Substitutions in a minibinder against a Spirochaetota phosphoribosyltransferase

The target is a phosphoribosyltransferase from Spirochaetota, or possibly one domain of it: MKMLEDIKARIREIAFPEIDLIVGIARGGIIPAAMLAGFLKKDLDFIWFQYRNDLHQVVFDSPLCVKLPEKPLSGKKILLVEDRVKTGSTLLKAKEELEKKGGKIISLAVNGKADISLFDENCFPFPWIMNERI

The starting design is a 69-residue minibinder: NVPPDDAEIQRLKRQIDAAEPGSKELERLKILLVQVANQRAIHAMASGKYTTKEIVRVLFRVLDNILAH

Predicted starting complex, target first:
Amino acid sequence: MKMLEDIKARIREIAFPEIDLIVGIARGGIIPAAMLAGFLKKDLDFIWFQYRNDLHQVVFDSPLCVKLPEKPLSGKKILLVEDRVKTGSTLLKAKEELEKKGGKIISLAVNGKADISLFDENCFPFPWIMNERI
Amino acid sequence: NVPPDDAEIQRLKRQIDAAEPGSKELERLKILLVQVANQRAIHAMASGKYTTKEIVRVLFRVLDNILAH
């Protein structure tokens, strides 16, 4: 298991490009995006997709965007943060939505493949998730 | 509105302030505070009742000295 200090130490090792805004992909991206926003001293916003009709039922239709960023995106360099990247489909969908709004996207994964990967290894539990199963 | 004083969060912050530096209990409390803050942020977003600014302010207020350093 990675501890909070392990995540913070990895963030300190990264040479980040210039970033105007950090966008976390809810739910799992909320805390890591907040950590990065605090570290980089940048504004923070969120994007959230749901694959459920009415947010309580599982539906195998296309994803529904529950929340879009409230801050202006046009021309902004955005660090798009996801906790765990497996297939990359969620990351790609979020990137496409933000690019439609004029954002320039640099992706970050806490674990998995992205433009910036803090880790890229077998699944491990994150400290901010209560009772996570691997 | 996002509550400015959540009793569980304030209790955890007091326990963190009282805990021995470098102790296992301190690390456990920090992890728990982060987990609770995450749940509160998820609930706030799902409710539709709060702006991003309100949610971010609460997150940074609760976690300021834990996440930034």

All structures and binding effects here are computed from modelled interfaces, and none is measured.

The binder sits on the target through its second and third helices. On helix 2, Ile31 and Val34 lie against target Leu4 and its surroundings, while Gln35 and Asn38 hydrogen-bond to the loop backbone at target Pro127 and Trp128, respectively. Further along, Ile42 rests on target Arg27, and Met45 reaches target Ile30, Phe46, Trp48 and Lys67. On helix 3, Thr52 hydrogen-bonds to target Asp45, Lys67 and Glu70, while Val56, Phe60 and Leu67 cover a nonpolar stretch made of target Ala34, Met35, Ala37 and Leu44. This design is the initial baseline, and a mutant replaces the baseline only when it is predicted to bind better.

With Ile66Leu, the binder is predicted to bind the target much as before. Near the end of helix 3, either residue hydrogen-bonds through its backbone to target Lys8. Such a bond need not depend on side-chain branching, which may explain the tie. Ile66 stays.

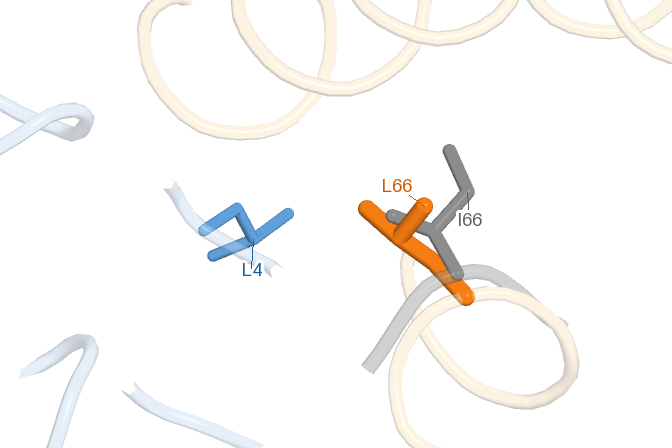
Ile66Leu is shown near target Leu4, with the old side chain gray, the new one orange and target residues blue. Each close-up shows one of several predicted models, with close polar atoms joined by dashes; the text goes by what most predictions agree on, which may be fewer bonds.

Against the baseline, Asn38His/Gln39Arg likely ties on predicted binding. On helix 2, His38 keeps the hydrogen bond to the target Trp128 backbone, adds one to the Arg27 backbone, and extends its contact from target Ile31 to Ile30. Arg39, however, only grazes target Met130, where Gln39 packs, and binder Lys30 comes near the like-charged target Lys8. Gains and losses may cancel, and neither substitution is kept.

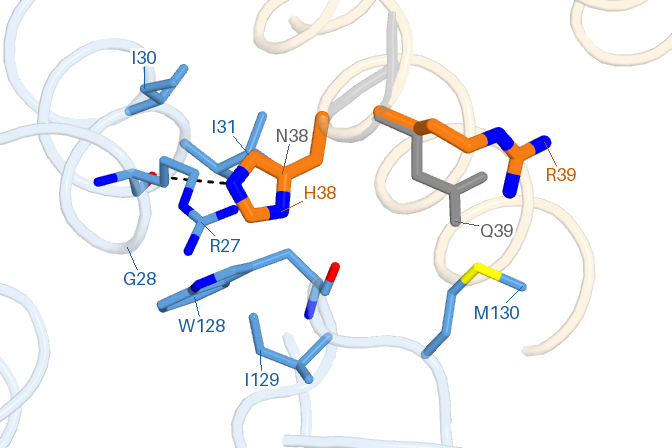
Asn38His/Gln39Arg is shown with target Arg27, Ile30, Ile31, Trp128 and Met130.

The binder with Ile42Gly/Ala46Gly is predicted to match the baseline. Removing these helix 2 side chains all but erases their contacts with target Arg27 and Trp48. Either those contacts contribute little, or new ones compensate, as binder Leu67 meets target Ala34 and binder His69 meets target Phe39. The glycines, which generally destabilize helices, are not carried forward.

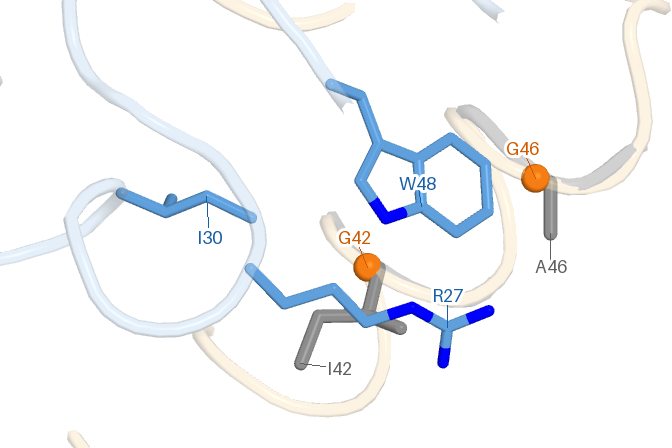
Ile42Gly/Ala46Gly is shown with target Arg27, Ile30 and Trp48.

For binding to the target, Leu59Lys is predicted to be harmful. Leu59, on helix 3, only brushes target Ile30, Ile31 and Phe46, but that surface is nonpolar and offers a charge no partner. Lys59 finds no steady contact, binder Asn38 loses its bond to the target Trp128 backbone, and binder Val34 leaves target Leu4. The lysine seems to unsettle the interface beyond its own site, so Leu59 stays.

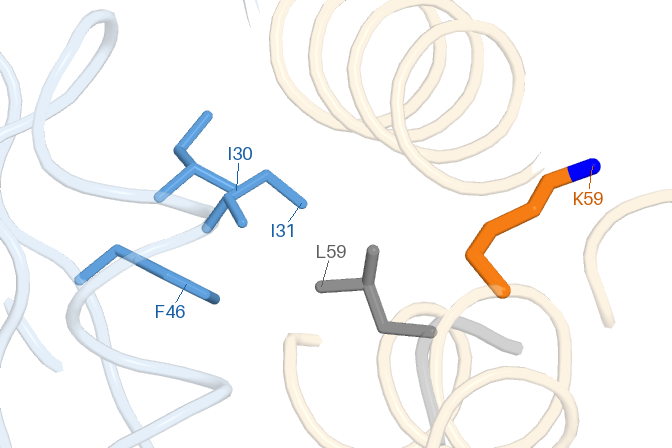
Leu59Lys is shown with target Ile30, Ile31 and Phe46.

For the Ile16Val/Arg61Lys mutant, the computed result is a gain in binding over the baseline. Neither position 16 on helix 1 nor position 61 on helix 3 holds a steady target contact, before or after. Elsewhere, binder Leu59 settles onto target Ala34 and Phe46, and Leu63 also meets Ala34, which Phe60 leaves. Helix 3 may be seated better, but the effect is indirect and cannot be assigned to either substitution. Both enter the new baseline.

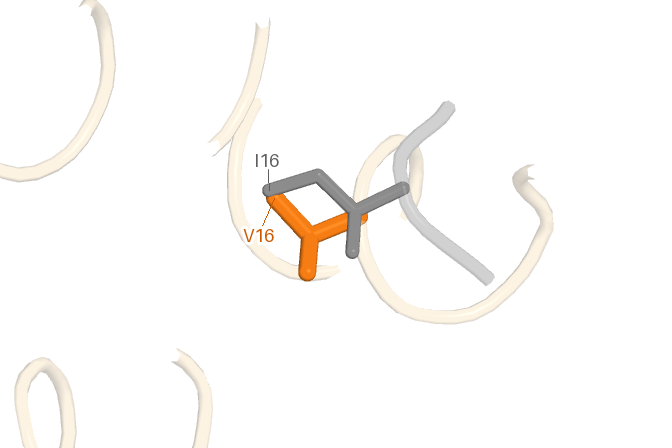
Ile16Val is shown, with no target residue close enough to draw.

With Val36Phe, the binder is expected to bind the target less avidly. Val36, on helix 2, skims target Met130, whereas the larger ring makes no steady target contact. Binder Leu59 slips off target Ala34 and Thr52 stops packing against target Glu70, although Phe60 gains contact. The added bulk may shift the helices while covering no target surface itself. Val36 stays.

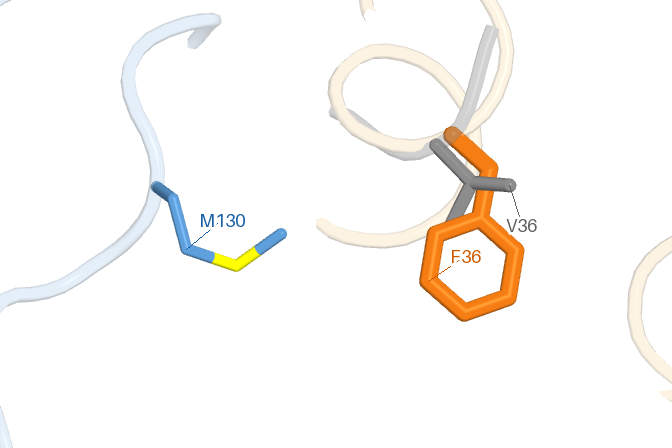
Val36Phe is shown with target Met130.

Against the baseline, Val34Thr/Leu63Asn is predicted to lose on binding. Thr34 keeps valine's contacts with target Ile31 and Trp128 but gives up Leu4. On helix 3, Asn63 trades leucine's packing against target Ala34 and Met35 for a hydrogen bond to the Ala34 backbone. Both substitutions put polar groups against nonpolar surface, a plausible cost that this mutant alone cannot divide between them. Neither is kept.

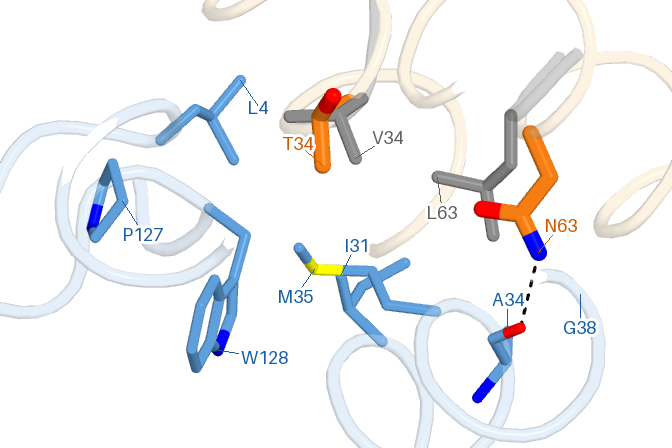
Val34Thr/Leu63Asn is shown with target Leu4, Ile31, Ala34, Met35 and Trp128.

The binder with Val34Trp is predicted to underperform the baseline by a wide margin. Val34 fits among target Leu4, Ile31 and Trp128, and with tryptophan there the complex can no longer be modelled with confidence. New contacts therefore cannot be read, but the likeliest inference is that the indole is too large for the space. Val34 stays.

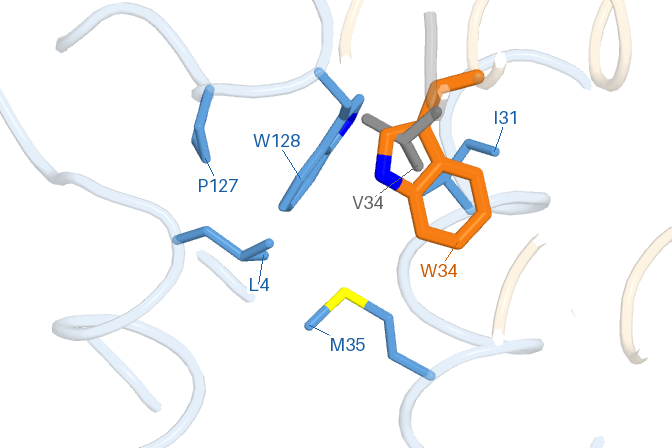
Val34Trp is shown with target Leu4, Ile31, Met35, Pro127 and Trp128.

For binding to the target, Val36Thr/Leu63Asn is computed to be inconsequential. Thr36, about the size of valine, has the same marginal contact with target Met130. Asn63 again exchanges packing on target Ala34 and Met35 for the bond to the Ala34 backbone. Asparagine is thus tolerated in this pairing, which suggests that the earlier loss involves Thr34 or the combination. The baseline is unchanged.

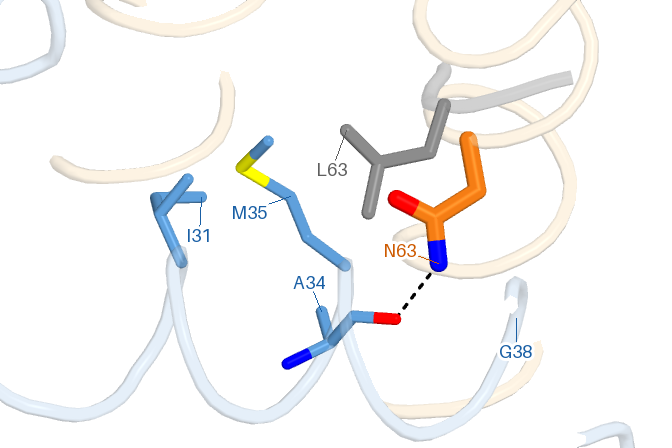
Leu63Asn is shown with target Ile31, Ala34, Met35 and Gly38.

For the Ile31Met/Asn38Gln mutant, the predicted result is parity with the baseline in binding. Met31 moves off target Leu4 and onto Met1, Met3 and Pro127. The longer Gln38 preserves the bond to the target Trp128 backbone and packs against Ile30 and Trp128 as well as Ile31. Binder Leu59 meanwhile loses target Ala34, so contact seems to be redistributed without net benefit. Neither substitution is kept.

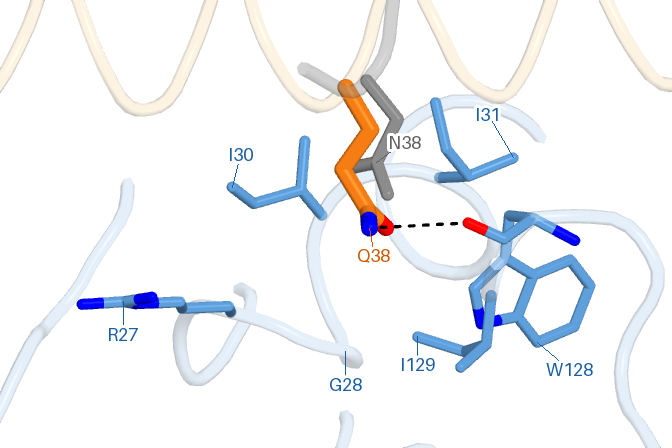
Asn38Gln is shown with target Arg27, Ile30, Ile31 and Trp128.

With Lys30Phe/Leu59Val, the modelled binder may well bind the target less avidly. Position 30, on helix 2, scarcely reaches target Leu4 with either side chain. Leu59 packs against target Ile30, Ala34 and Phe46, while the shorter Val59 only grazes this patch, and binder Gln39 also loses target Met130. The shortening is a plausible cause, though Phe30 may contribute. The pair is dropped.

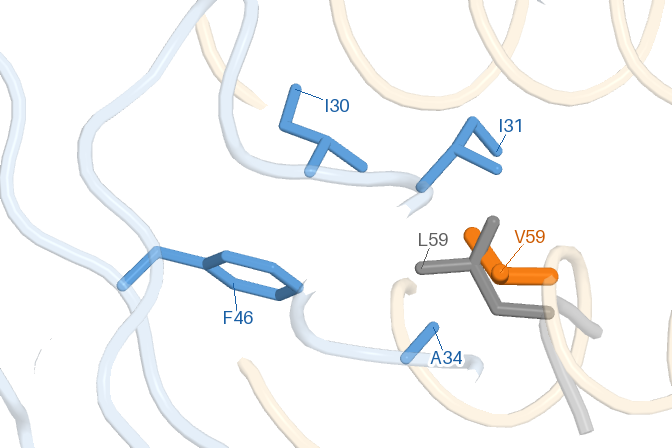
Leu59Val is shown with target Ile30, Ile31, Ala34 and Phe46.

Against the baseline, Lys13Met likely wins on predicted binding. Position 13 lies on helix 1, and neither side chain makes a steady target contact. Elsewhere, binder Ile31 picks up target Met3, Phe60 regains target Ala34 and Ile66 meets target Leu4, while Thr52 stops packing against target Glu70. Methionine may alter how the binder's helices pack together, but the contacts do not establish a mechanism. Met13 joins Val16 and Lys61 in the new baseline.

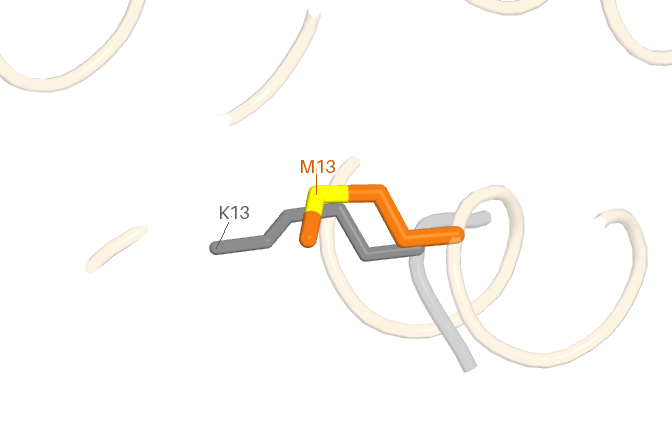
Lys13Met is shown, with no target residue close enough to draw.

The binder with Leu67Phe is expected to match the baseline. At the end of helix 3, Leu67 now makes only glancing contact with target Lys8, whereas Phe67 lies against target Leu4, Glu5, Lys8 and Met35. The broader contact brings no clear predicted gain, perhaps because this edge of the site is partly charged and exposed. Leu67 stays.

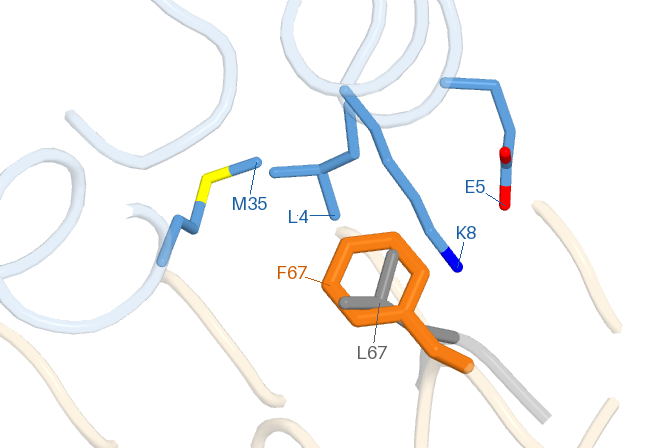
Leu67Phe is shown with target Leu4, Glu5, Lys8 and Met35.

For binding to the target, Leu59Ile is predicted to make little difference. Leucine's packing against target Ile30 and Ala34 gives way to lighter contact with these and with Ile31 and Phe46, while binder Val34 gains target Pro127. Since Ile59 sits loosely, as Val59 does, yet ties, retaining leucine's nonpolar volume may matter more than its exact contacts. Leu59 stays.

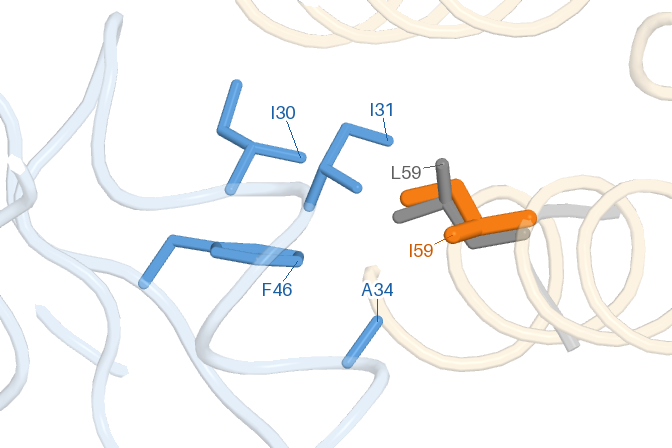
Leu59Ile is shown with target Ile30, Ile31, Ala34 and Phe46.

For the Val34Thr mutant, the computed result is binding on a par with the baseline. Threonine has nearly valine's shape and here keeps its contacts with target Leu4, Ile31 and Trp128. Size appears to matter more here than strict hydrophobicity. The loss with Val34Thr/Leu63Asn may require both polar changes, although the baseline has also changed since then. Val34 stays.

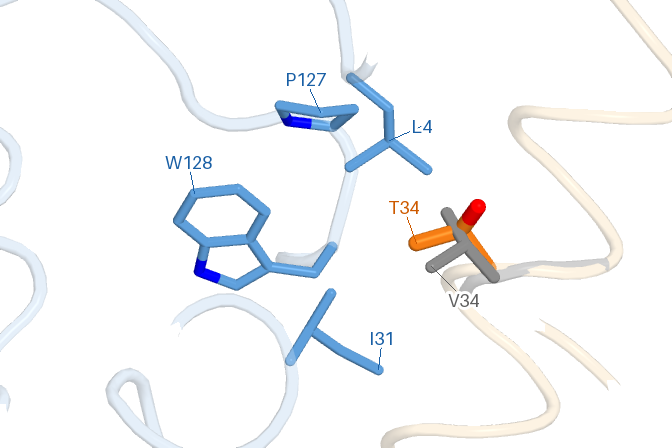
Val34Thr is shown with target Leu4, Ile31, Pro127 and Trp128.

With Ile55Val, the binder is predicted to bind about as before. Ile55, on helix 3, has only a faint contact with target Phe46, which the shorter valine loses, while binder Ile42 gains target Ile30. There seems to be little to lose at this position, and Ile55 stays.

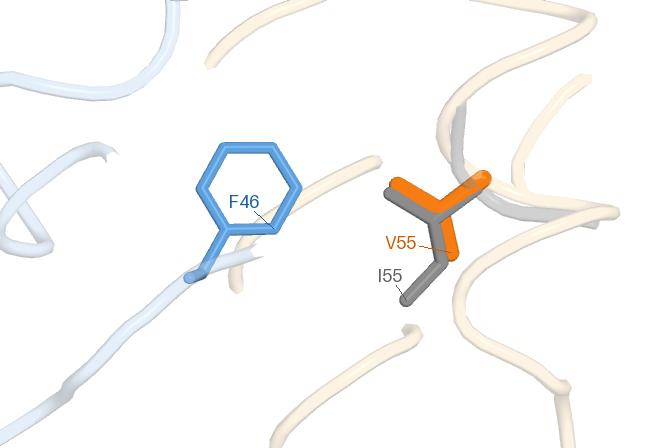
Ile55Val is shown with target Phe46.

The best design overall carries Lys13Met/Ile16Val/Arg61Lys and is predicted to bind far better than the start, with a confidently modelled interface: NVPPDDAEIQRLMRQVDAAEPGSKELERLKILLVQVANQRAIHAMASGKYTTKEIVRVLFKVLDNILAH

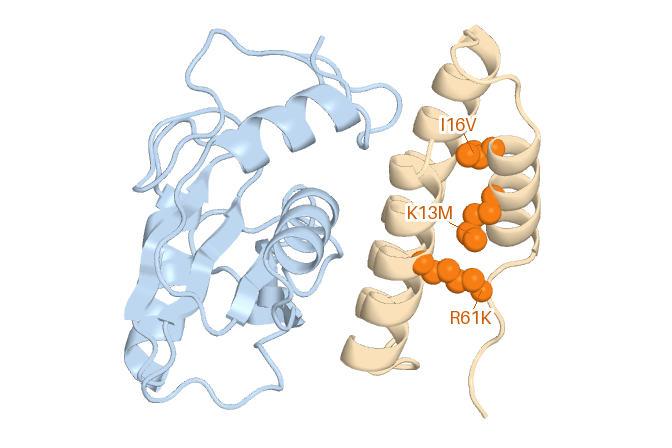
The final complex is shown with the target pale blue, the binder pale orange and the side chains that differ from the start as orange spheres.

The predictions favor a binder that covers the target's nonpolar face with side chains of well-matched size. Binder position 34 calls for a small branched residue, valine or threonine, against target Leu4, Ile31 and Trp128. Position 59 suits leucine or isoleucine over target Ile30 and Ala34. At position 38, asparagine, histidine and glutamine all supply a hydrogen bond to the target Trp128 backbone. The binder's Gln35 and Thr52 provide further polar anchors, and its Met45, Val56 and Phe60 provide packing that spans target Ala34, Leu44, Phe46 and Trp48, though these positions are not varied here.

The predictions argue against tryptophan at binder position 34, phenylalanine at 36 and lysine at 59, and against the pairs Val34Thr/Leu63Asn and Lys30Phe/Leu59Val. Adding contact at 67 or trimming it at 42, 46 and 55 changes little. The predicted gains come from substitutions with no steady target contact, so the computations favor keeping the interface side chains and adjusting the residues behind them, here to Met13 and the Val16/Lys61 pair.